# A nanobody against an NlpC/P60 family protein

The target is an NlpC/P60 family protein from the Terrabacteria group, possibly a single domain of it.

Target sequence: MQYLGVPYVWGGSSPRGFDCSGLVSYVFAQIGVSLPHSSYSQFGMGTPVSISQLQAGDLVFFTGASHVGIYIGGGQFIHAPHTGDVVKISSLSGYYSSNFAGGRRI

Starting nanobody, numbered sequentially along the chain: QVQLVESGGGLVRTGGSLRLSCAASGSLSRLNFMKWYRQAPGLQREWIATIINPVTIRYASSVEGRFTGSRENEETVYLYLNNLEPEDTAVYYCEVVDLIKMQKYWGQGTQVTVSS

Folding the sequences together gives this model.
Amino acid sequence: MQYLGVPYVWGGSSPRGFDCSGLVSYVFAQIGVSLPHSSYSQFGMGTPVSISQLQAGDLVFFTGASHVGIYIGGGQFIHAPHTGDVVKISSLSGYYSSNFAGGRRI
Amino acid sequence: QVQLVESGGGLVRTGGSLRLSCAASGSLSRLNFMKWYRQAPGLQREWIATIINPVTIRYASSVEGRFTGSRENEETVYLYLNNLEPEDTAVYYCEVVDLIKMQKYWGQGTQVTVSS
């Protein structure tokens, strides 16, 4: 089983369905790191990272921290976008580059 | 399939240093976390470090300041063991967590023995 294709579910934090911060909290729990199930809380954690300094595993936030994903290198990130969609890989371009709110290194 | 091989263990005197390596054969996803554990005789396996990327490394308090992790690439990490003490004697294991495939892999371990 892999995360790609798991349905977006508001309030979800398991492989049956994730919201954006639920995916982040679940992934980091796999390595023993406890993160709150809230993108706004997650945006206050760790240290700030500029877009040019992103490394795989850094968190990326959009639209004032209303949305969060996990950077995977190559200008790409994995996230659960919104209701009606699935966990997917997207590029830091277009909408996402225009609405980038910040990166966080946990 | 991914296979992990730890190396660099051996016998060293108190105060000495070693470098352990963990190398994966096969392809890991770009989002993977490599972890170091150790297990002393008769004790439970103990987490000692997680290497997320070249700049983000977390340590157990028992080894912080003495052990240093590093990441060469997606398939290879090191653990530098400094100021070793007899209590550091253990088999050291590498685990990788592939966070796209949701797969975990363990190596066979490498023995570190610290003599007084």

All structures and binding effects here are computed estimates, and none has been tested by experiment.

## The CDR2 and CDR3 contacts

Design 1. Suppose the starting binder acquires Val55Ser, Thr56Asn, Arg58Lys and Ile100Leu. Which way does binding move?

Prediction: probably nowhere, so the start remains the running best. In CDR2, Ser55 adds hydrogen bonds to target Gln55, Asn56 settles against target Arg105, and Lys58 keeps arginine's bond to the backbone of target Ile106. In CDR3, Leu100 reaches target Ile78, which isoleucine only grazed. The added contacts bring no net gain, perhaps because polar groups must give up water to pair.

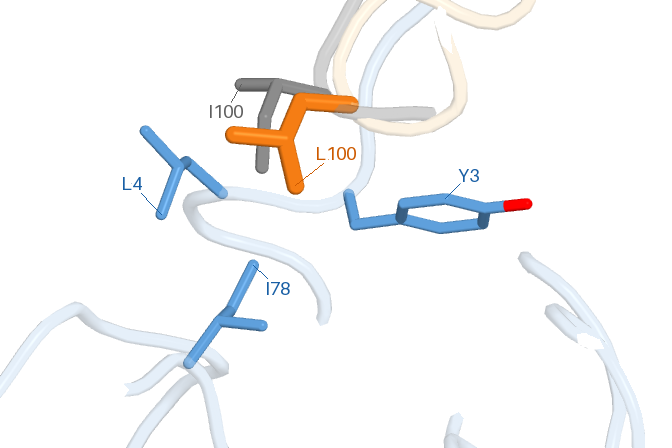
Ile100Leu near target Tyr3, Leu4 and Ile78, with the old side chain gray, the new one orange and target residues blue. These views use one predicted model apiece and draw its polar contacts as dashes; only those that persist from model to model count as bonds in the text.

Design 2. I'm tempted to drop Thr50Leu, Leu99Ile and Ile100Leu from the panel. Would that mean missing a better binder?

Prediction: yes, it binds better and becomes the running best. Binder Thr50 had no lasting partner, whereas leucine lies against Ile31 on a target helix. Ile99 keeps target Val27 and trades target Gln30 for Tyr3, while Leu100 meets target Ile78. Covering more nonpolar surface plausibly helps, though no single replacement can claim the credit.

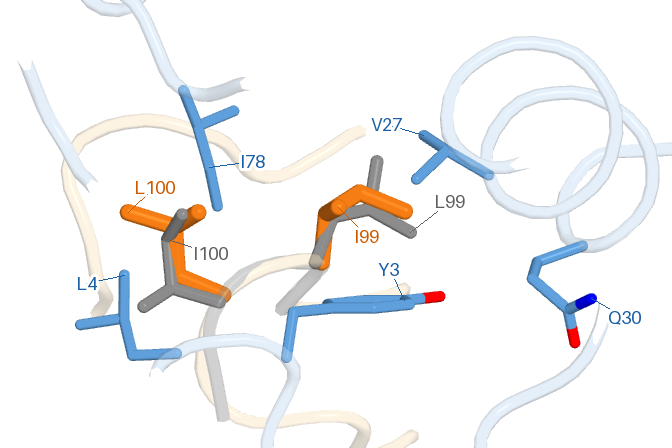
Ile100Leu and Leu99Ile near target Tyr3, Leu4, Val27, Gln30 and Ile78.

## Around the target helix

Design 3. Is there any binding penalty from Arg30Tyr, Phe33Trp, Asn53Ser and Ile99Leu?

Prediction: yes, a large one, and design 2 stays. The complex cannot be modelled reliably, so only the old contacts can guide us. Binder Arg30 hydrogen-bonded to target Gly73 and Gln76, Asn53 bonded to the backbone of target Ala56, and Phe33 rested on target Phe28 and Ile31. Altering several anchors together may be too much.

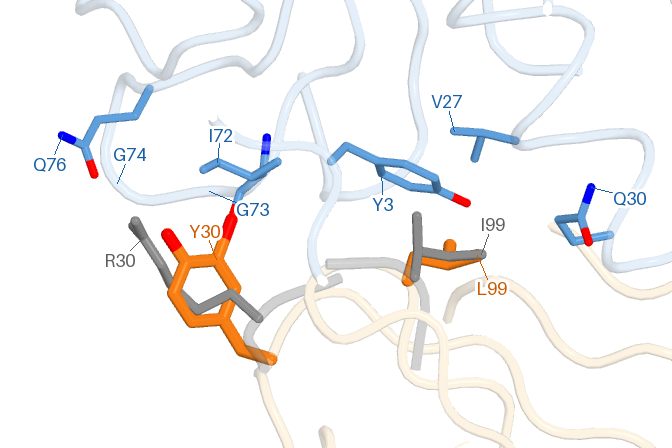
Arg30Tyr and Ile99Leu near target Tyr3, Val27, Gln30, Ile72, Gly73 and Gln76.

Design 4. If the running best takes on Phe33Ile, Thr56Met and Ile99Met, where does binding go?

Prediction: steeply downward, so these are left behind. No dependable binding arrangement emerges. The binder gives up the ring that covered target Phe28 and Ile31, and puts flexible methionines where branched side chains met target Arg105, Tyr3 and Val27. Hydrophobic character alone apparently cannot stand in for shape.

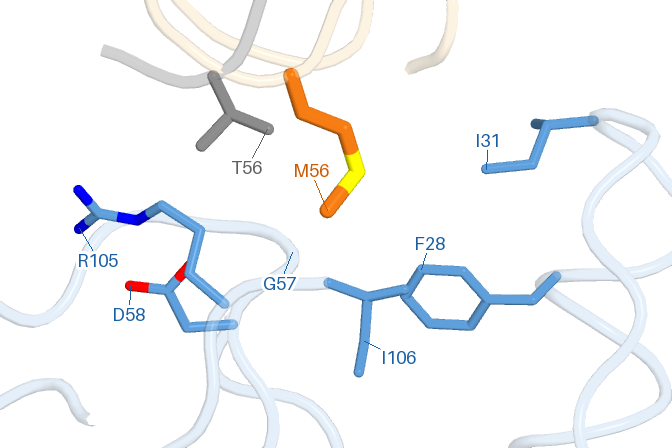
Thr56Met, shown with target Gly57, Asp58, Arg105 and Ile106.

Design 5. Would skipping Leu50Trp, Thr56Ile and Met102Phe cost us a better binder?

Prediction: no, binding declines sharply, and we keep design 2. Binder Leu50 sat against target Ile31, Thr56 against target Arg105, and Met102 along the target's first three residues and Pro15. Rigid rings may not fit where aliphatic chains did, but the new placement is too uncertain to tell.

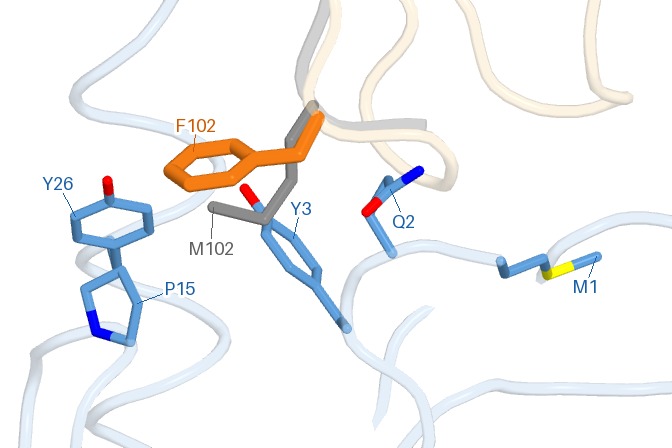
Met102Phe near target Met1, Gln2, Tyr3, Pro15 and Tyr26.

Design 6. Do Lys35Tyr, Thr56Phe, Val97Ile and Ile99Leu carry a binding penalty?

Prediction: yes, a heavy one, and design 2 holds. Again there is no trustworthy model of the complex. Binder Lys35 and Val97 both bordered target Ile31, so enlarging them together could crowd it. This is also the third large decline with a bigger hydrophobic residue at binder position 56, beside target Arg105, although always among other changes.

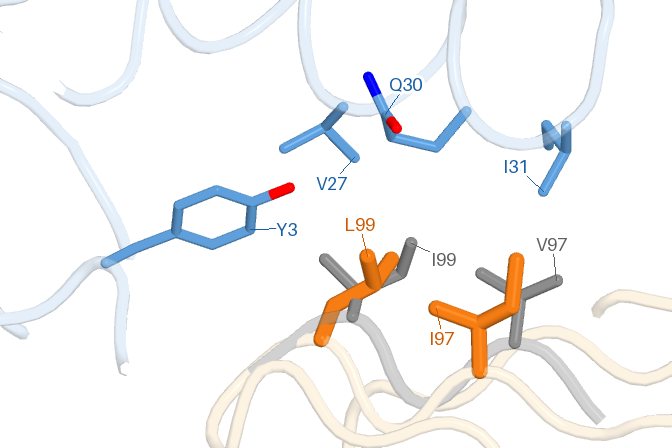
Ile99Leu and Val97Ile near target Tyr3, Val27, Gln30 and Ile31.

## CDR2 and the target's C-terminal end

Design 7. Imagine the running best with Leu50Thr, Val55Ser and Thr56Asn. Does binding rise or fall?

Prediction: it most likely stays flat, so nothing is carried forward. Binder Thr50 only brushes target Ile31, where leucine made firm contact. Meanwhile Ser55 bonds to target Gln55, Asn56 stays against target Arg105, and binder Asn53 gains a bond to target Asp58. The polar gains may offset the lost packing.

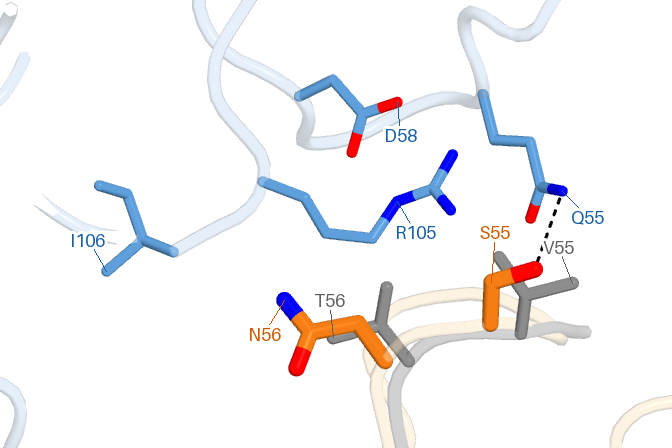
Val55Ser and Thr56Asn near target Gln55, Asp58, Arg105 and Ile106.

Design 8. Say I strike Val55Ser, Thr56Ser, Arg58Lys and Lys101Tyr from the panel. Do I miss a better binder?

Prediction: yes, binding improves, and this is the new running best. Where valine and threonine only leaned on target Arg105, Ser55 also hydrogen-bonds to it and to target Gln55, and Ser56 bonds to the backbone of target Ile106. Lys58 retains its bond there, and binder Asn53 reaches target Asp58. Binder Tyr101 finds no consistent partner, and Phe33 leaves target Phe28. Small hydroxyl side chains seem to suit this polar edge, though their effect is not isolated.

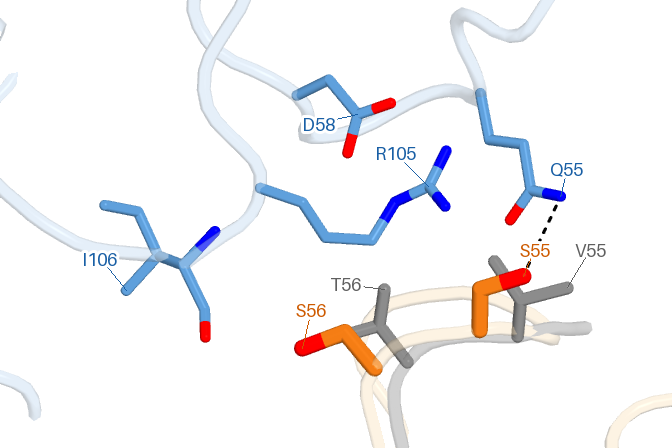
Val55Ser and Thr56Ser near target Gln55, Asp58, Arg105 and Ile106.

## CDR3 and the target's N-terminal end

Design 9. Any binding penalty from Ser56Asn, Ile99Val and Leu100Glu?

Prediction: yes, a severe one, so design 8 stays. Binder Asn56 lacks serine's bond to target Ile106, and Ser55 loses its bond to target Arg105. Val99 still meets target Tyr3 and Val27. Glu100 brings a charge close to target Leu4 and Ile89, which offer it no compensation. Since Asn56 appeared in two neutral designs, the glutamate is a reasonable suspect.

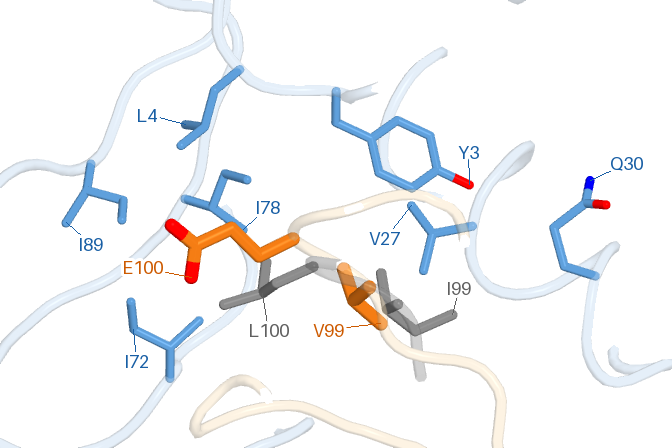
Ile99Val and Leu100Glu near target Tyr3, Leu4, Val27, Ile78 and Ile89.

Design 10. Were the running best to acquire Pro54Leu, Val97Ile, Leu100Trp and Lys104Gln, which way would binding move?

Prediction: far downward, and design 8 remains. Binder Trp100 spreads over target Leu4, Ile72, Ile78 and Ile89, much more than leucine reached. Leu54 gains a backbone bond to target Gln55, Ile97 keeps target Ile31, and Gln104 loses a faint contact with target Gln30. Binder Leu31 and Met102 let go of target Ala56 and Gln2, respectively, but the contacts do not explain so large a drop.

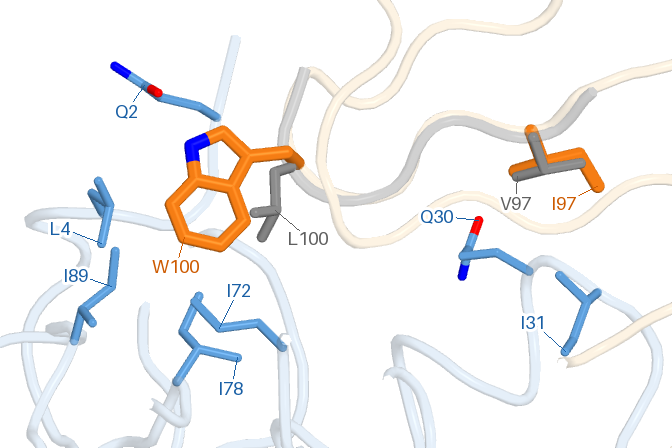
Leu100Trp and Val97Ile near target Leu4, Ile31, Ile72, Ile78 and Ile89.

Design 11. If I leave out Leu50Asn, Ser55Met and Met102Ile, am I passing over a better binder?

Prediction: no, it binds much more weakly than design 8, which we keep. Binder Asn50 exchanges packing against target Ile31 for a bond to its backbone. Met55 has no hydroxyl, and the bonds to target Gln55 and Arg105 disappear. Ile102 still covers the target's first three residues, and CDR3 even gains contacts, so the cost more likely lies in CDR2.

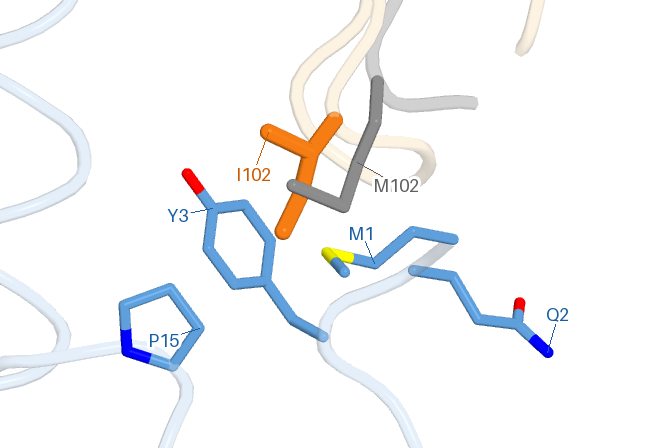
Met102Ile near target Met1, Gln2, Tyr3 and Pro15.

Design 12. Does binding pay a price for Pro54Ala, Val97Ile and Met102Gly?

Prediction: none; it gains, and this becomes the running best. Unlike proline, binder Ala54 has a backbone NH, and it forms a backbone bond to target Gln55. Ile97 stays on target Ile31, where binder Lys35 now packs and hydrogen-bonds as Ile52 withdraws. Gly102 surrenders methionine's grip on the target's first residues, yet the backbone of binder Ile99 now bonds to target Gln2. Removing bulk may let CDR3 settle closer. Val97Ile also appeared in two sharp declines, so its own contribution is unclear.

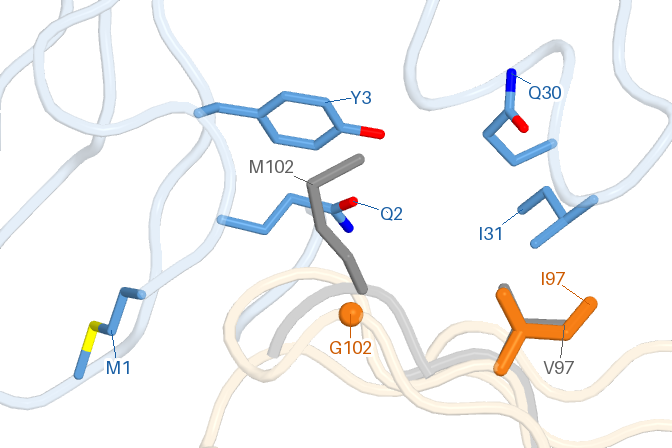
Met102Gly and Val97Ile near target Met1, Gln2, Tyr3, Gln30 and Ile31.

## CDR1 and the surface around target Ile72

Design 13. Give the running best Leu31Asn, Phe33Pro and Asp98Tyr. In which direction does binding go?

Prediction: strongly downward, so design 12 stays. Binder Leu31 covered Ile70 and Ile72 on a target strand, while polar Asn31 touches target Ala56 instead. Pro33 still meets target Ile31, and Tyr98 has no stable partner. Binder Arg30 loses its bonds to target Gly73 and Gln76, suggesting that CDR1 has slipped from its seat.

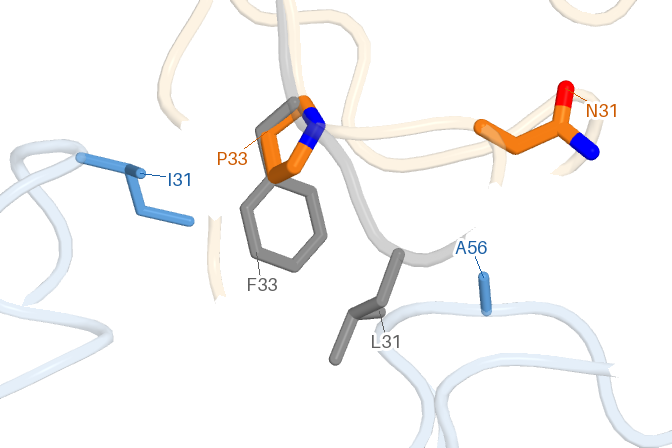
Leu31Asn and Phe33Pro near target Ile31 and Ala56, with the old binder overlaid on the new pose.

Design 14. I could drop Arg30Gly, Leu50Thr and Ile97Leu. Would a better binder go with them?

Prediction: no, binding falls a long way, and design 12 holds. Binder Arg30 laid its long chain on target Ile72 and bonded to target Gly73 and Gln76, work that glycine does not take over. Thr50 still touches target Ile31, but Leu97 shifts to target Gln30. Binder Lys35 and Ile99 also lose their hydrogen bonds, so the disturbance extends across the interface.

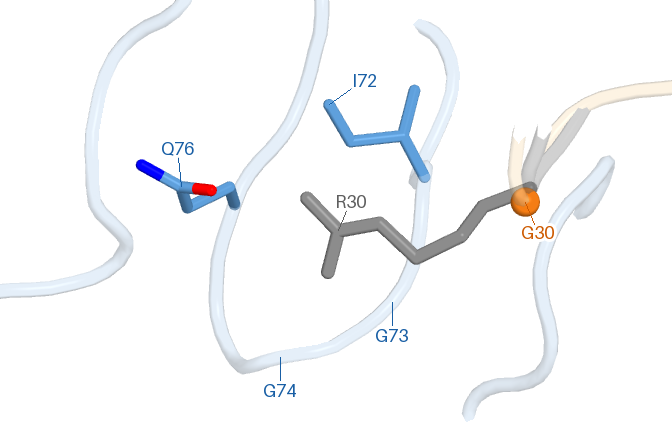
Arg30Gly near target Ile72, Gly73, Gly74 and Gln76.

Design 15. Is there a binding cost to Arg30Gly, Leu50Thr, Ser56Asn and Tyr101Glu?

Prediction: yes, a large one, leaving design 12 in place. The arginine's contacts vanish again, binder Asn56 loses the bond to target Ile106, and Glu101 only skims target Met1, where tyrosine had come to rest. Thr50 keeps target Ile31, but binder Lys35 and Ile97 release it. Thr50 and Asn56 were tolerated together in design 7, so the two latest declines point toward the missing Arg30, without proving it responsible.

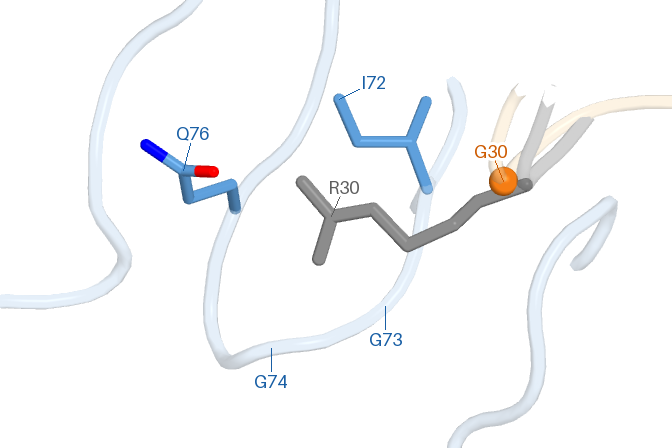
Arg30Gly beside target Ile72, Gly73, Gly74 and Gln76.

Design 16. What happens to binding if the running best acquires Phe33Tyr, Ile99Leu, Tyr101Gly and Gly102Ala?

Prediction: it most likely drops steeply, so these are not kept. Binder Tyr33 touches target Val27 as well as Ile31, but carries a hydroxyl into nonpolar surroundings. Leu99 preserves the packing on target Tyr3 and Val27, and Ala102 takes over target Met1 from the lost tyrosine. Both CDR3 backbone bonds to target Gln2, from binder positions 99 and 100, disappear, which may matter more than the preserved packing.

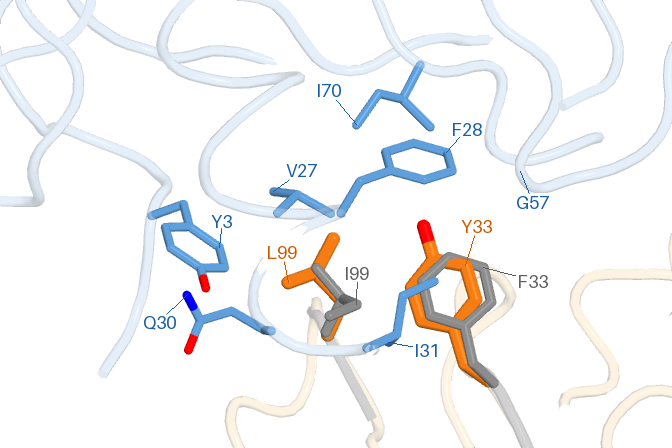
Ile99Leu and Phe33Tyr near target Tyr3, Val27, Phe28, Gln30 and Ile31.

Design 17. Would setting aside Leu31Met, Phe33Tyr, Leu50Phe and Ser55Asn mean missing a better binder?

Prediction: no, binding weakens greatly, and design 12 remains. Binder Met31 abandons target Ile70 and Ile72 for target Phe28, Ile31 and Gly57. Tyr33 and Phe50 lose target Ile31, and Asn55 loses target Gln55 and Arg105. These substitutions look mild, but together they appear to displace both CDR1 and CDR2.

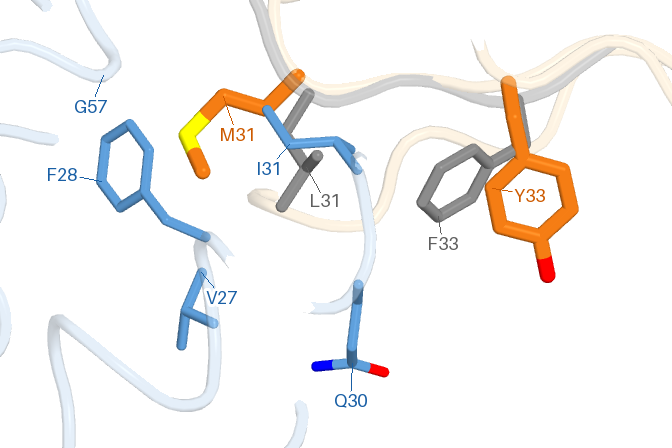
Leu31Met and Phe33Tyr near target Val27, Phe28, Gln30, Ile31 and Gly57, with the old binder overlaid on the new pose.

## What this target wants from a binder

The best overall is design 12, which accumulates the replacements of designs 2, 8 and 12. It has a confidently modelled interface and is predicted to bind far better than the start.

Final sequence: QVQLVESGGGLVRTGGSLRLSCAASGSLSRLNFMKWYRQAPGLQREWIALIINASSIKYASSVEGRFTGSRENEETVYLYLNNLEPEDTAVYYCEVIDILYGQKYWGQGTQVTVSS

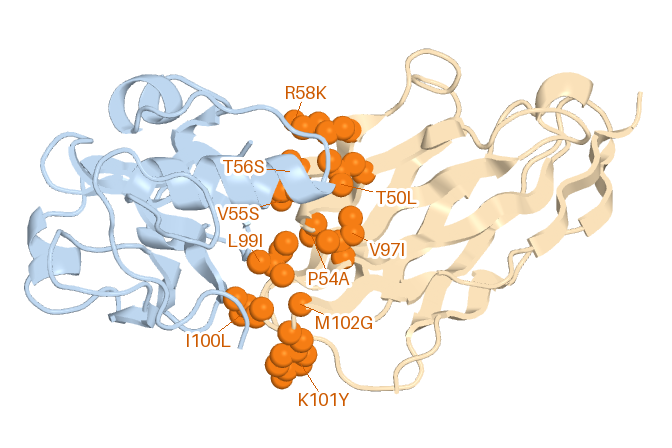
The whole final complex, with the target pale blue, the binder pale orange and side chains that differ from the start as orange spheres.

The predictions favor a close-fitting nonpolar collar around target Ile31, made of binder Phe33, Leu50, Ile97 and the chain of Lys35. In CDR1 they favor Leu31 on target Ile70 and Ile72, beside a long hydrogen-bond donor, Arg30, that reaches target Gly73 and Gln76.

In CDR2 they favor compact residues, binder Asn53, Ala54, Ser55 and Ser56, that hydrogen-bond along target Gln55, Ala56, Asp58 and Ile106, with lysine or arginine at binder position 58. In CDR3 they favor aliphatic Ile99 and Leu100, Tyr101 against target Met1, and a small Gly102, a combination that lets the loop's backbone pair with target Gln2.

Because replacements always come in groups, the warnings are inferences. The predictions disfavor giving up binder Arg30, Leu31 or Phe33, adding aromatic bulk at binder positions 35, 50 or 100, placing large hydrophobic side chains at 55 or 56, and putting a negative charge at 100 or 101.